# Tuning a nanobody loop against a PqqD chaperone

The starting design is a nanobody that lays its CDR3 loop along a strand and against a neighbouring helix of its target, a PqqD family peptide modification chaperone from Lachnospiraceae. All structures and binding changes here are computational predictions, not observations.

Target: MKKTEGYIVKRLEDEYLVLPTGKRTEEVNEVISLSETAGFIYLHAEEAENIDELAQIVGKEYGIDSSEVYEDVKSVVKTLQDKRILL

Starting nanobody: QVQLVESGGGSVQPGGSLRLSCVVSGYTNKLLYAGWFRQVPGKGLEWVSGIEIESGDTYYADSVKGRFTISQDNAKNTVYLQMNSLKPEDTAMYYCAAEIQEPSPEISTIYWGKGTQVTVSS

Backbone model:
């Protein structure tokens, strides 16, 4: 899955902030806050072609079966796609 | 779409009072936090005050503590900043900001408005 261009990620304690950069700063009046888990999903999204593959990457990181994280990964991905942060 | 509209700014003499309002609309999920920032032209943003919507807990910068009061009217989707004992150094553009939960509980979005001007001078 592909990330939208014109954003950077900054870590703040246990959260990740998705901040607009460059020309996008003139058009965007919002900042996205991601939990530690949602941040991991976003940072690794381009390593996967679909939700199943991304859930496997997440499951491996946390030492649990991908079926246990599938719905959370799907929900995060859908929200980021709706916000056009992820394509 | 989410919109934040500030109002209540204006000109007042030192020692006076103003009440700012921020109407938050267009969200479908939960409003988590709201607050106020201010900016003097050519200076950085300064956090002023915040409120956690569910608990009602309030927070203030030291520079305004005891003079400003943040409050909410959830029936009107409105957050207020009552500003008393105003000083010339309180002169700034005041911005409302709100953190709104997204459909995923792991994600929230912070929005801000266009601001309302407060001027304290003789």
């Amino acid at each position: 899955m592909k990330k939208t261009e014109g954003y950077i990620v900054k870590r703040l304690e246990d959260e990740y902030l998705v901040l607009p950069t460059g020309k996008r700063t003139e058009e965007v009046n919002e900042v996205i806050s991601l939990s530690e888990t949602a941040g991991f999903i976003y940072l690794h999204a381009e390593e996967a072609e679909n939700i199943d593959e991304l859930a496997q990457i997440v499951g491996k990181e946390y030492g649990i079966d991908s079926s246990e994280v599938y719905e959370d990964v799907k929900s995060v991905v859908k929200t980021l796609q709706d916000k056009r942060i992820l394509l | 779409q989410v919109q934040l509209v500030e109002s209540g700014g204006g000109s007042v003499q030192p020692g006076g009072s103003l009440r700012l309002s921020c109407v938050v609309s267009g969200y479908t999920n939960k409003l988590l936090y709201a607050g106020w920032f201010r900016q003097v032209p050519g200076k950085g943003l300064e956090w002023v005050s915040g409120i956690e919507i569910e608990s009602g807990d309030t927070y203030y910068a030291d520079s305004v503590k005891g003079r400003f009061t943040i409050s909410q009217d959830n029936a009107k989707n409105t957050v207020y900043l009552q500003m008393n004992s105003l000083k010339p150094e309180d002169t700034a553009m005041y911005y409302c900001a709100a953190e709104i939960q997204e459909p995923s509980p792991e994600i929230s979005t912070i929005y801000w408005g266009k601001g309302t001007q407060v001027t304290v001078s003789s």

Numbering is sequential along each chain. Residues numbered 99 and above are the nanobody's, and lower ones are the target's unless noted.

The nanobody's E106, S108 and I110 pair backbone to backbone with the target's S35, S33 and V31. I107 nestles among L34, V76, T79 and L80, between strand and helix. E102 and S104 lie along the helix, while T109, Y111 and framework residue W112 gather around E30. Each trial mutates the incumbent, the best design so far, and is compared with it.

## The strand edge and its flanks

Trial 1: what do P103L and I110N do? P103 grazes the target's S75 and T79, and I110 pairs with V31.

Prediction: They weaken binding, and the starting design stays. The model cannot place the variant reliably, so no contacts explain the loss.

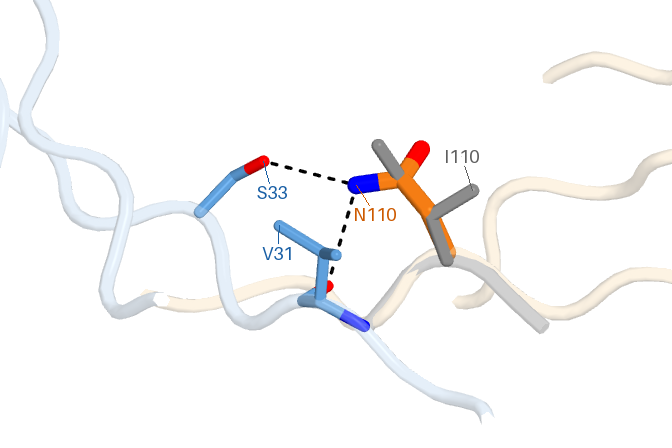
I110N beside target V31 and S33, with the old side chain gray, the new one orange and target residues blue. These views use one predicted model apiece and draw its polar contacts as dashes; the text follows the consensus of the predictions, so the two can differ.

Trial 2: how do E106Q and S108Q fare? Both positions pair with the target's backbone, and E106 also hydrogen-bonds to S35 and touches V76.

Prediction: The variant is far less likely to bind, by the model, and its pose is uncertain. Glutamine can make the same backbone bonds, so the lost charge at 106 or added bulk at 108 may be responsible.

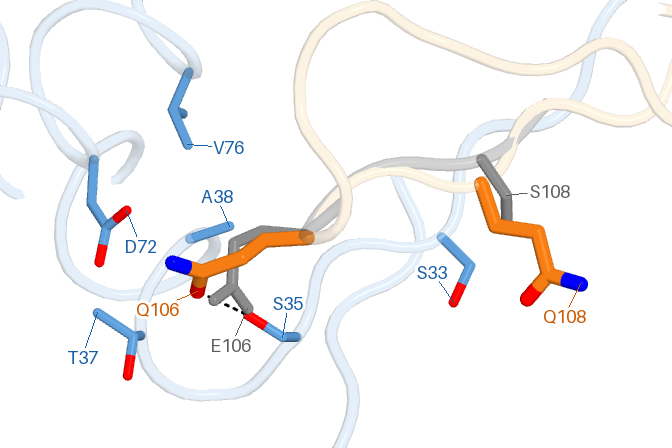
E106Q and S108Q near target S33, S35 and V76.

Trial 3: what about E99R, T109S and Y111F? E99 brushes the target's S33, T109 rests against E30 and I32, and Y111 hydrogen-bonds to E30 and K83.

Prediction: The set is computed to be favorable and becomes the incumbent. R99 forms a salt bridge with E15 and a hydrogen bond to S33. S109 takes over the bonds to E30 and K83, while F111 still leans on E30. These gains probably outweigh the like charges now close together, E102 near E30 and E106 near D72, though no mutation can be credited alone.

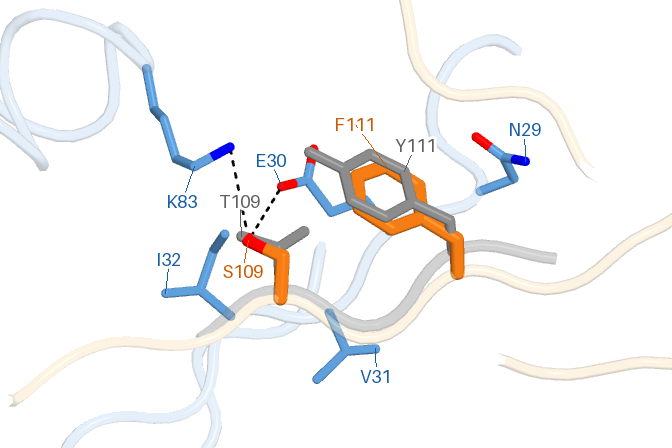
T109S and Y111F near target E30, I32 and K83.

## The helix face and the hydrophobic pocket

Trial 4: what happens with E102S and E106V? E102 forms a salt bridge with the target's K83, and E106 hydrogen-bonds to S35.

Prediction: Binding is expected to weaken. S102 only skims T79 and K83. V106 keeps the backbone pairing and touches A38, but loses the additional bond to S35. Those polar contacts seem worth more than relief from nearby negative charges.

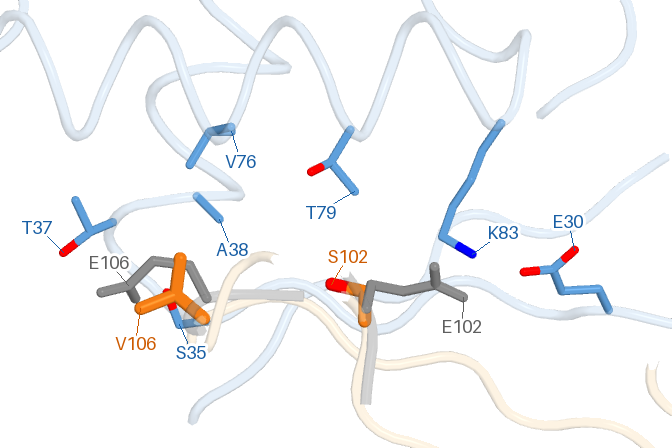
E106V and E102S with target S35, A38, T79 and K83.

Trial 5: do P105R, I107L and F111Y help or hurt? P105 lightly touches the target's S75, I107 fills the pocket, and F111 lies against E30.

Prediction: The model finds them unfavorable. R105 makes no lasting contact, L107 adds I32 to its pocket neighbours, and Y111 bonds to E30 and K83 again. The contacts do not explain the decline.

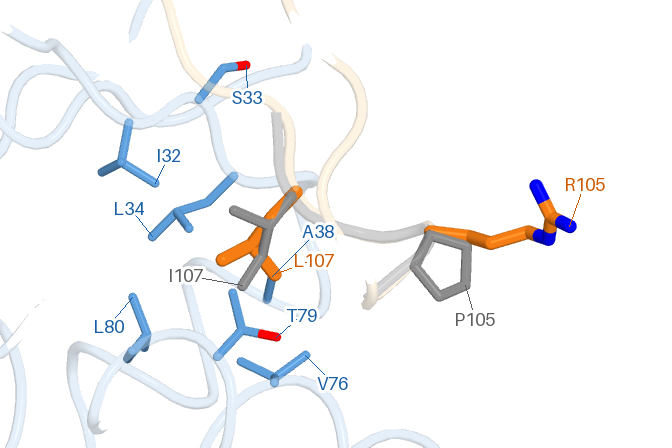
I107L and P105R with target I32, L34, V76 and L80.

Trial 6: what follows from P103S, I107V and S109H? P103 grazes the target's T79, I107 sits in the pocket, and S109 bonds to E30 and K83.

Prediction: Binding is predicted to weaken sharply, with no dependable pose. Valine may underfill the pocket, or histidine may crowd the space beside E30.

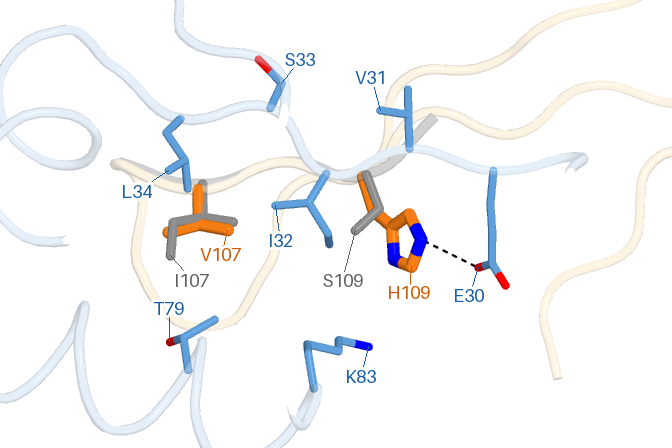
I107V and S109H near target E30, L34, T79 and K83.

## The polar contacts at target E15, E30 and S35

Trial 7: how do R99M and F111T change things? R99 engages the target's E15 and S33, and F111 covers E30.

Prediction: This variant is less likely to bind, by the model. M99 has no stable partner, T111 scarcely reaches N29 and E30, and S109 loses its bond to K83. Losses at either site could account for the result.

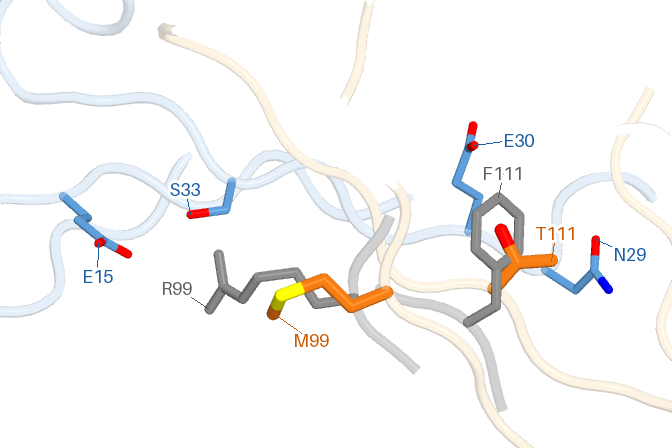
F111T and R99M with target E15, N29, E30 and S33.

Trial 8: what do E106D and F111Q bring? E106 bonds to the target's S35, touches V76 and sits near D72, while F111 rests on E30.

Prediction: They are predicted to strengthen binding, and both pass into the new incumbent. The shorter D106 keeps its bonds to S35 and is no longer close to D72 or V76. Q111 hydrogen-bonds to E30, although S109 lets go of K83. Reduced repulsion, the new amide contact or both may explain the gain.

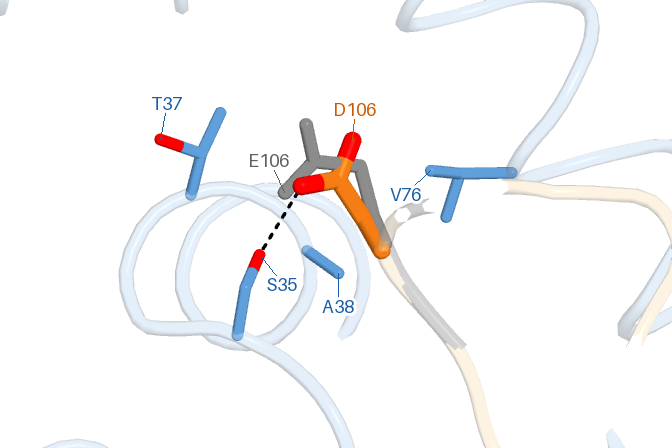
E106D beside target S35, T37, A38 and V76.

Trial 9: what about S104Y and S109M? S104 lies against the target's S75 and V76 with a backbone hydrogen bond to T79, and S109 bonds to E30.

Prediction: The pair is computed to be strongly unfavorable, and the model settles on no clear pose. Both sites may lack room, and methionine cannot replace serine's hydroxyl as a hydrogen-bond donor.

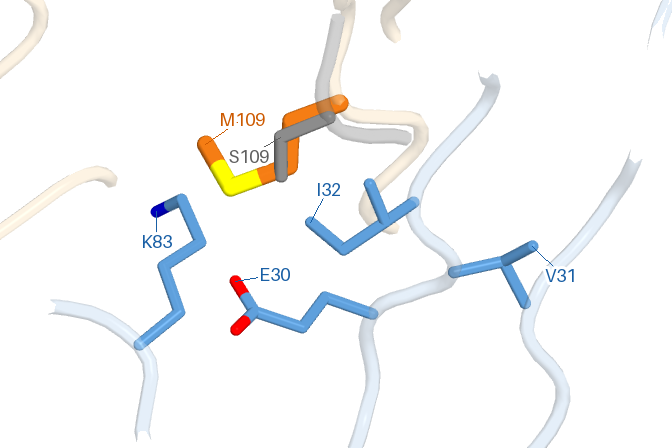
S109M near target E30, V31, I32 and K83.

Trial 10: how do S55D, P103E and Q111Y fare? The nanobody's S55, in CDR2, has no regular target contact, P103 brushes S75 and T79, and Q111 bonds to E30.

Prediction: Modelled binding weakens. D55 remains unengaged, and Y111 bonds to E30 and K83, but E103 lands near the target's D82. Repulsion between those acids is a plausible cause.

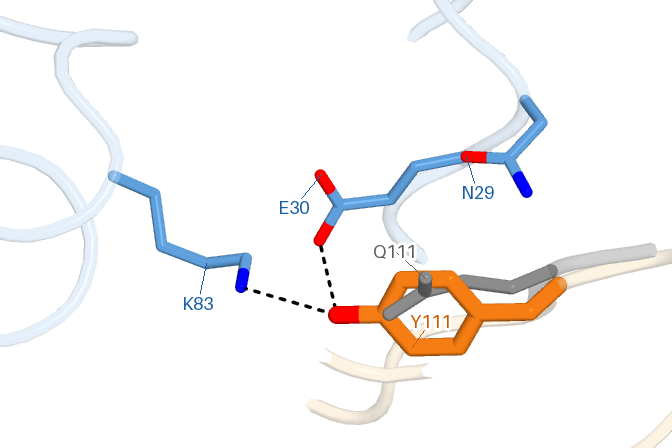
Q111Y with target N29, E30 and K83.

## The groove between helix and strand

Trial 11: what happens with P103A, S104Y and I107R? P103 and S104 meet the target helix around S75 and T79, and I107 occupies the pocket.

Prediction: By the model, binding becomes far less likely, and no reliable pose emerges. Burying arginine's charge among hydrophobic residues is probably costly, and tyrosine may add crowding.

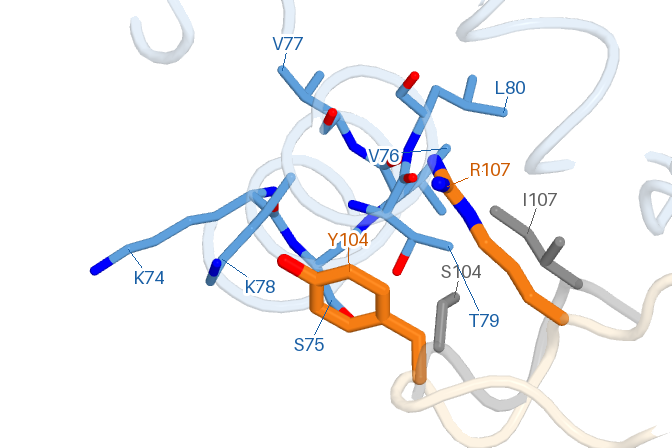
I107R and S104Y, overlaid on the incumbent's pose, near target S75, V76, T79 and L80.

Trial 12: how does the groove respond to I107F and S108T? I107 contacts the target's L34, V76, T79 and L80, and S108 pairs with S33.

Prediction: The change is computed to be unfavorable. F107 keeps those neighbours and adds I32, T108 preserves the pairing, and D106 now touches A38. No lost contact explains this, though a rigid ring or branched threonine might fit less comfortably.

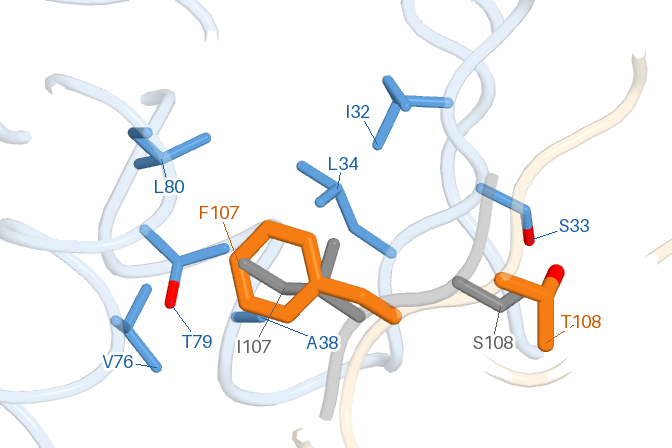
I107F and S108T with target I32, S33, L34 and V76.

Trial 13: what do D106L and I110R do? Their backbones pair with the target's S35 and V31, and D106 has a further hydrogen bond to S35.

Prediction: They greatly weaken modelled binding. Backbone pairing survives, L106 reaches T37, D72 and V76, R110 forms a salt bridge with E15, and S104 bonds to S75. Losing the further bond to S35 may outweigh all this, or R110 may compete with R99 for E15.

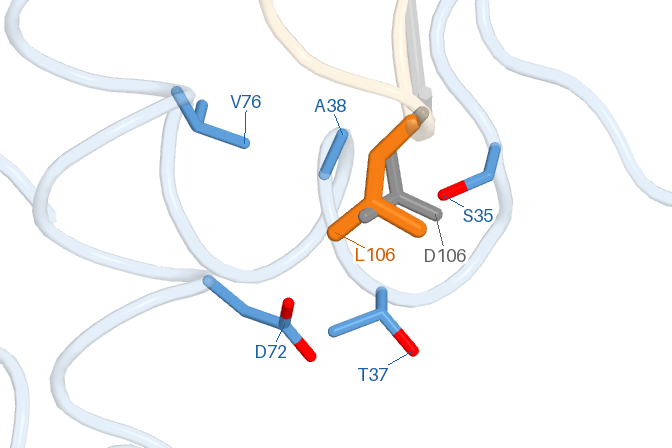
D106L near target S35, T37, D72 and V76.

Trial 14: what about E102Y, I107D and I110L? E102 bridges to the target's K83, I107 fills the pocket, and I110 pairs with V31.

Prediction: The variant is far less likely to bind, by the model, which cannot position it with confidence. An acid probably suits the oily pocket poorly, and tyrosine cannot sustain the salt bridge.

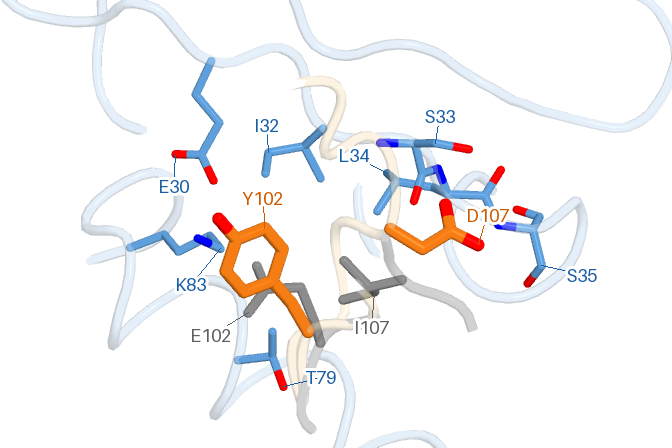
I107D and E102Y, overlaid on the incumbent's pose, near target L34, T79 and K83.

Trial 15: how do S104Y and Q111N fare together? S104 sits against the target's S75 and V76 and bonds to T79, while Q111 bonds to E30.

Prediction: Computed binding weakens substantially. Y104 gains a hydrogen bond to D72 but loses the backbone bond to T79. I107 parts from L80, and neither N111 nor S109 bonds to E30. The large ring may displace the loop, and asparagine may be too short.

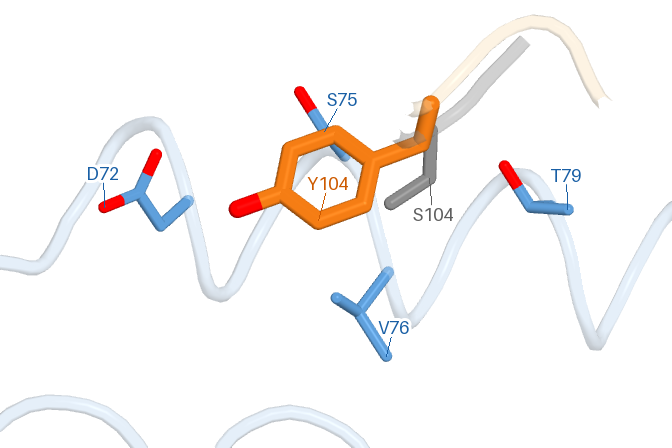
S104Y beside target D72, S75, V76 and T79.

Trial 16: what follows from E102K, I107T and S109N? The existing residues engage the target's K83, the pocket and E30, respectively.

Prediction: The combination is computed to be highly unfavorable, with its pose unresolved. Lysine would be expected to repel K83, and threonine offers the pocket less nonpolar surface.

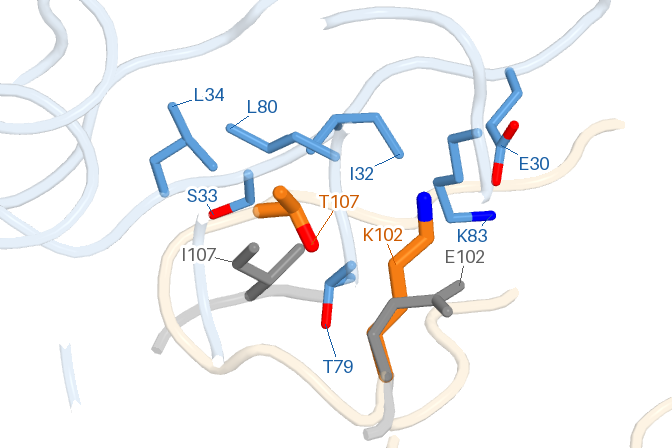
I107T and E102K, overlaid on the incumbent's pose, near target L34, L80 and K83.

Trial 17: what do D106W and I110R bring? D106 hydrogen-bonds to the target's S35, and I110 pairs with V31.

Prediction: Binding is expected to weaken greatly. W106 spreads over D72 and V76, R110 bridges to E15, and S104 bonds to S75. As with leucine, position 106 keeps backbone pairing but loses its other bond to S35. Both variants also carry I110R, so the causes cannot be separated.

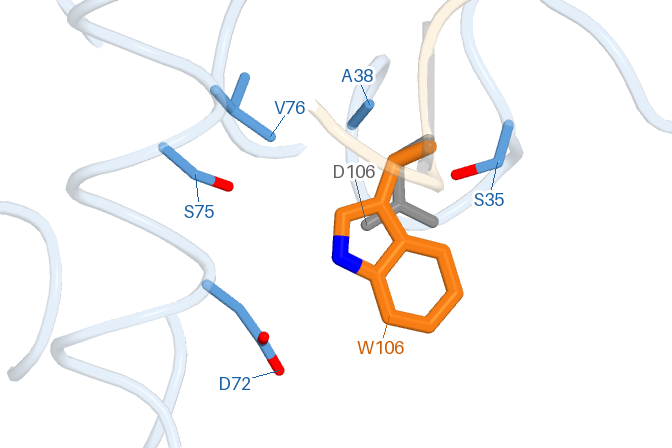
D106W near target S35, D72 and V76.

## The whole interface

The best design comes from trial 8 and differs from the start by E99R, E106D, T109S and Y111Q. The model considers it far more likely to bind than the starting nanobody, with moderate confidence in the interface.

Final nanobody: QVQLVESGGGSVQPGGSLRLSCVVSGYTNKLLYAGWFRQVPGKGLEWVSGIEIESGDTYYADSVKGRFTISQDNAKNTVYLQMNSLKPEDTAMYYCAARIQEPSPDISSIQWGKGTQVTVSS

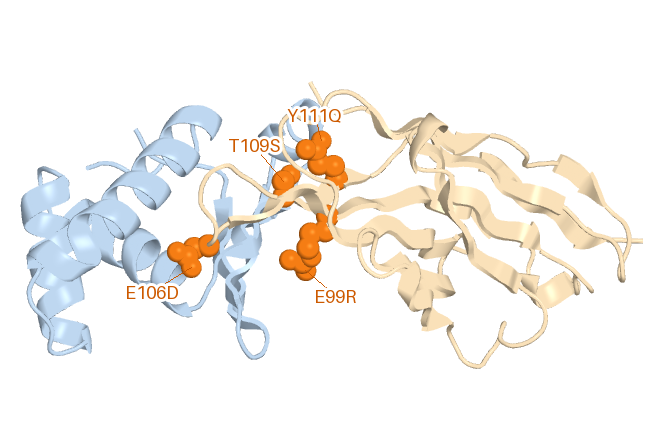
The final complex, with the target pale blue, the nanobody pale orange and side chains that differ from the start as orange spheres.

The predictions favor a CDR3 whose positions 106, 108 and 110 pair with the target's backbone, with isoleucine at 107 in the pocket and W112 resting over N29 to V31. Around that core they favor arginine at 99 for E15, glutamate at 102 for K83, and a short acid at 106 that bonds to S35 while avoiding D72. Small serines suit 104, 108 and 109, with S109 and Q111 supplying hydrogen bonds to E30.

The predictions disfavor designs that replace I107, I110 or the loop's prolines, put tyrosine at 104, or make 106 hydrophobic. Because the mutations come in groups, these preferences for single positions remain inferences. Added contacts alone are a poor guide, since several variants gain them and are still predicted to bind more weakly.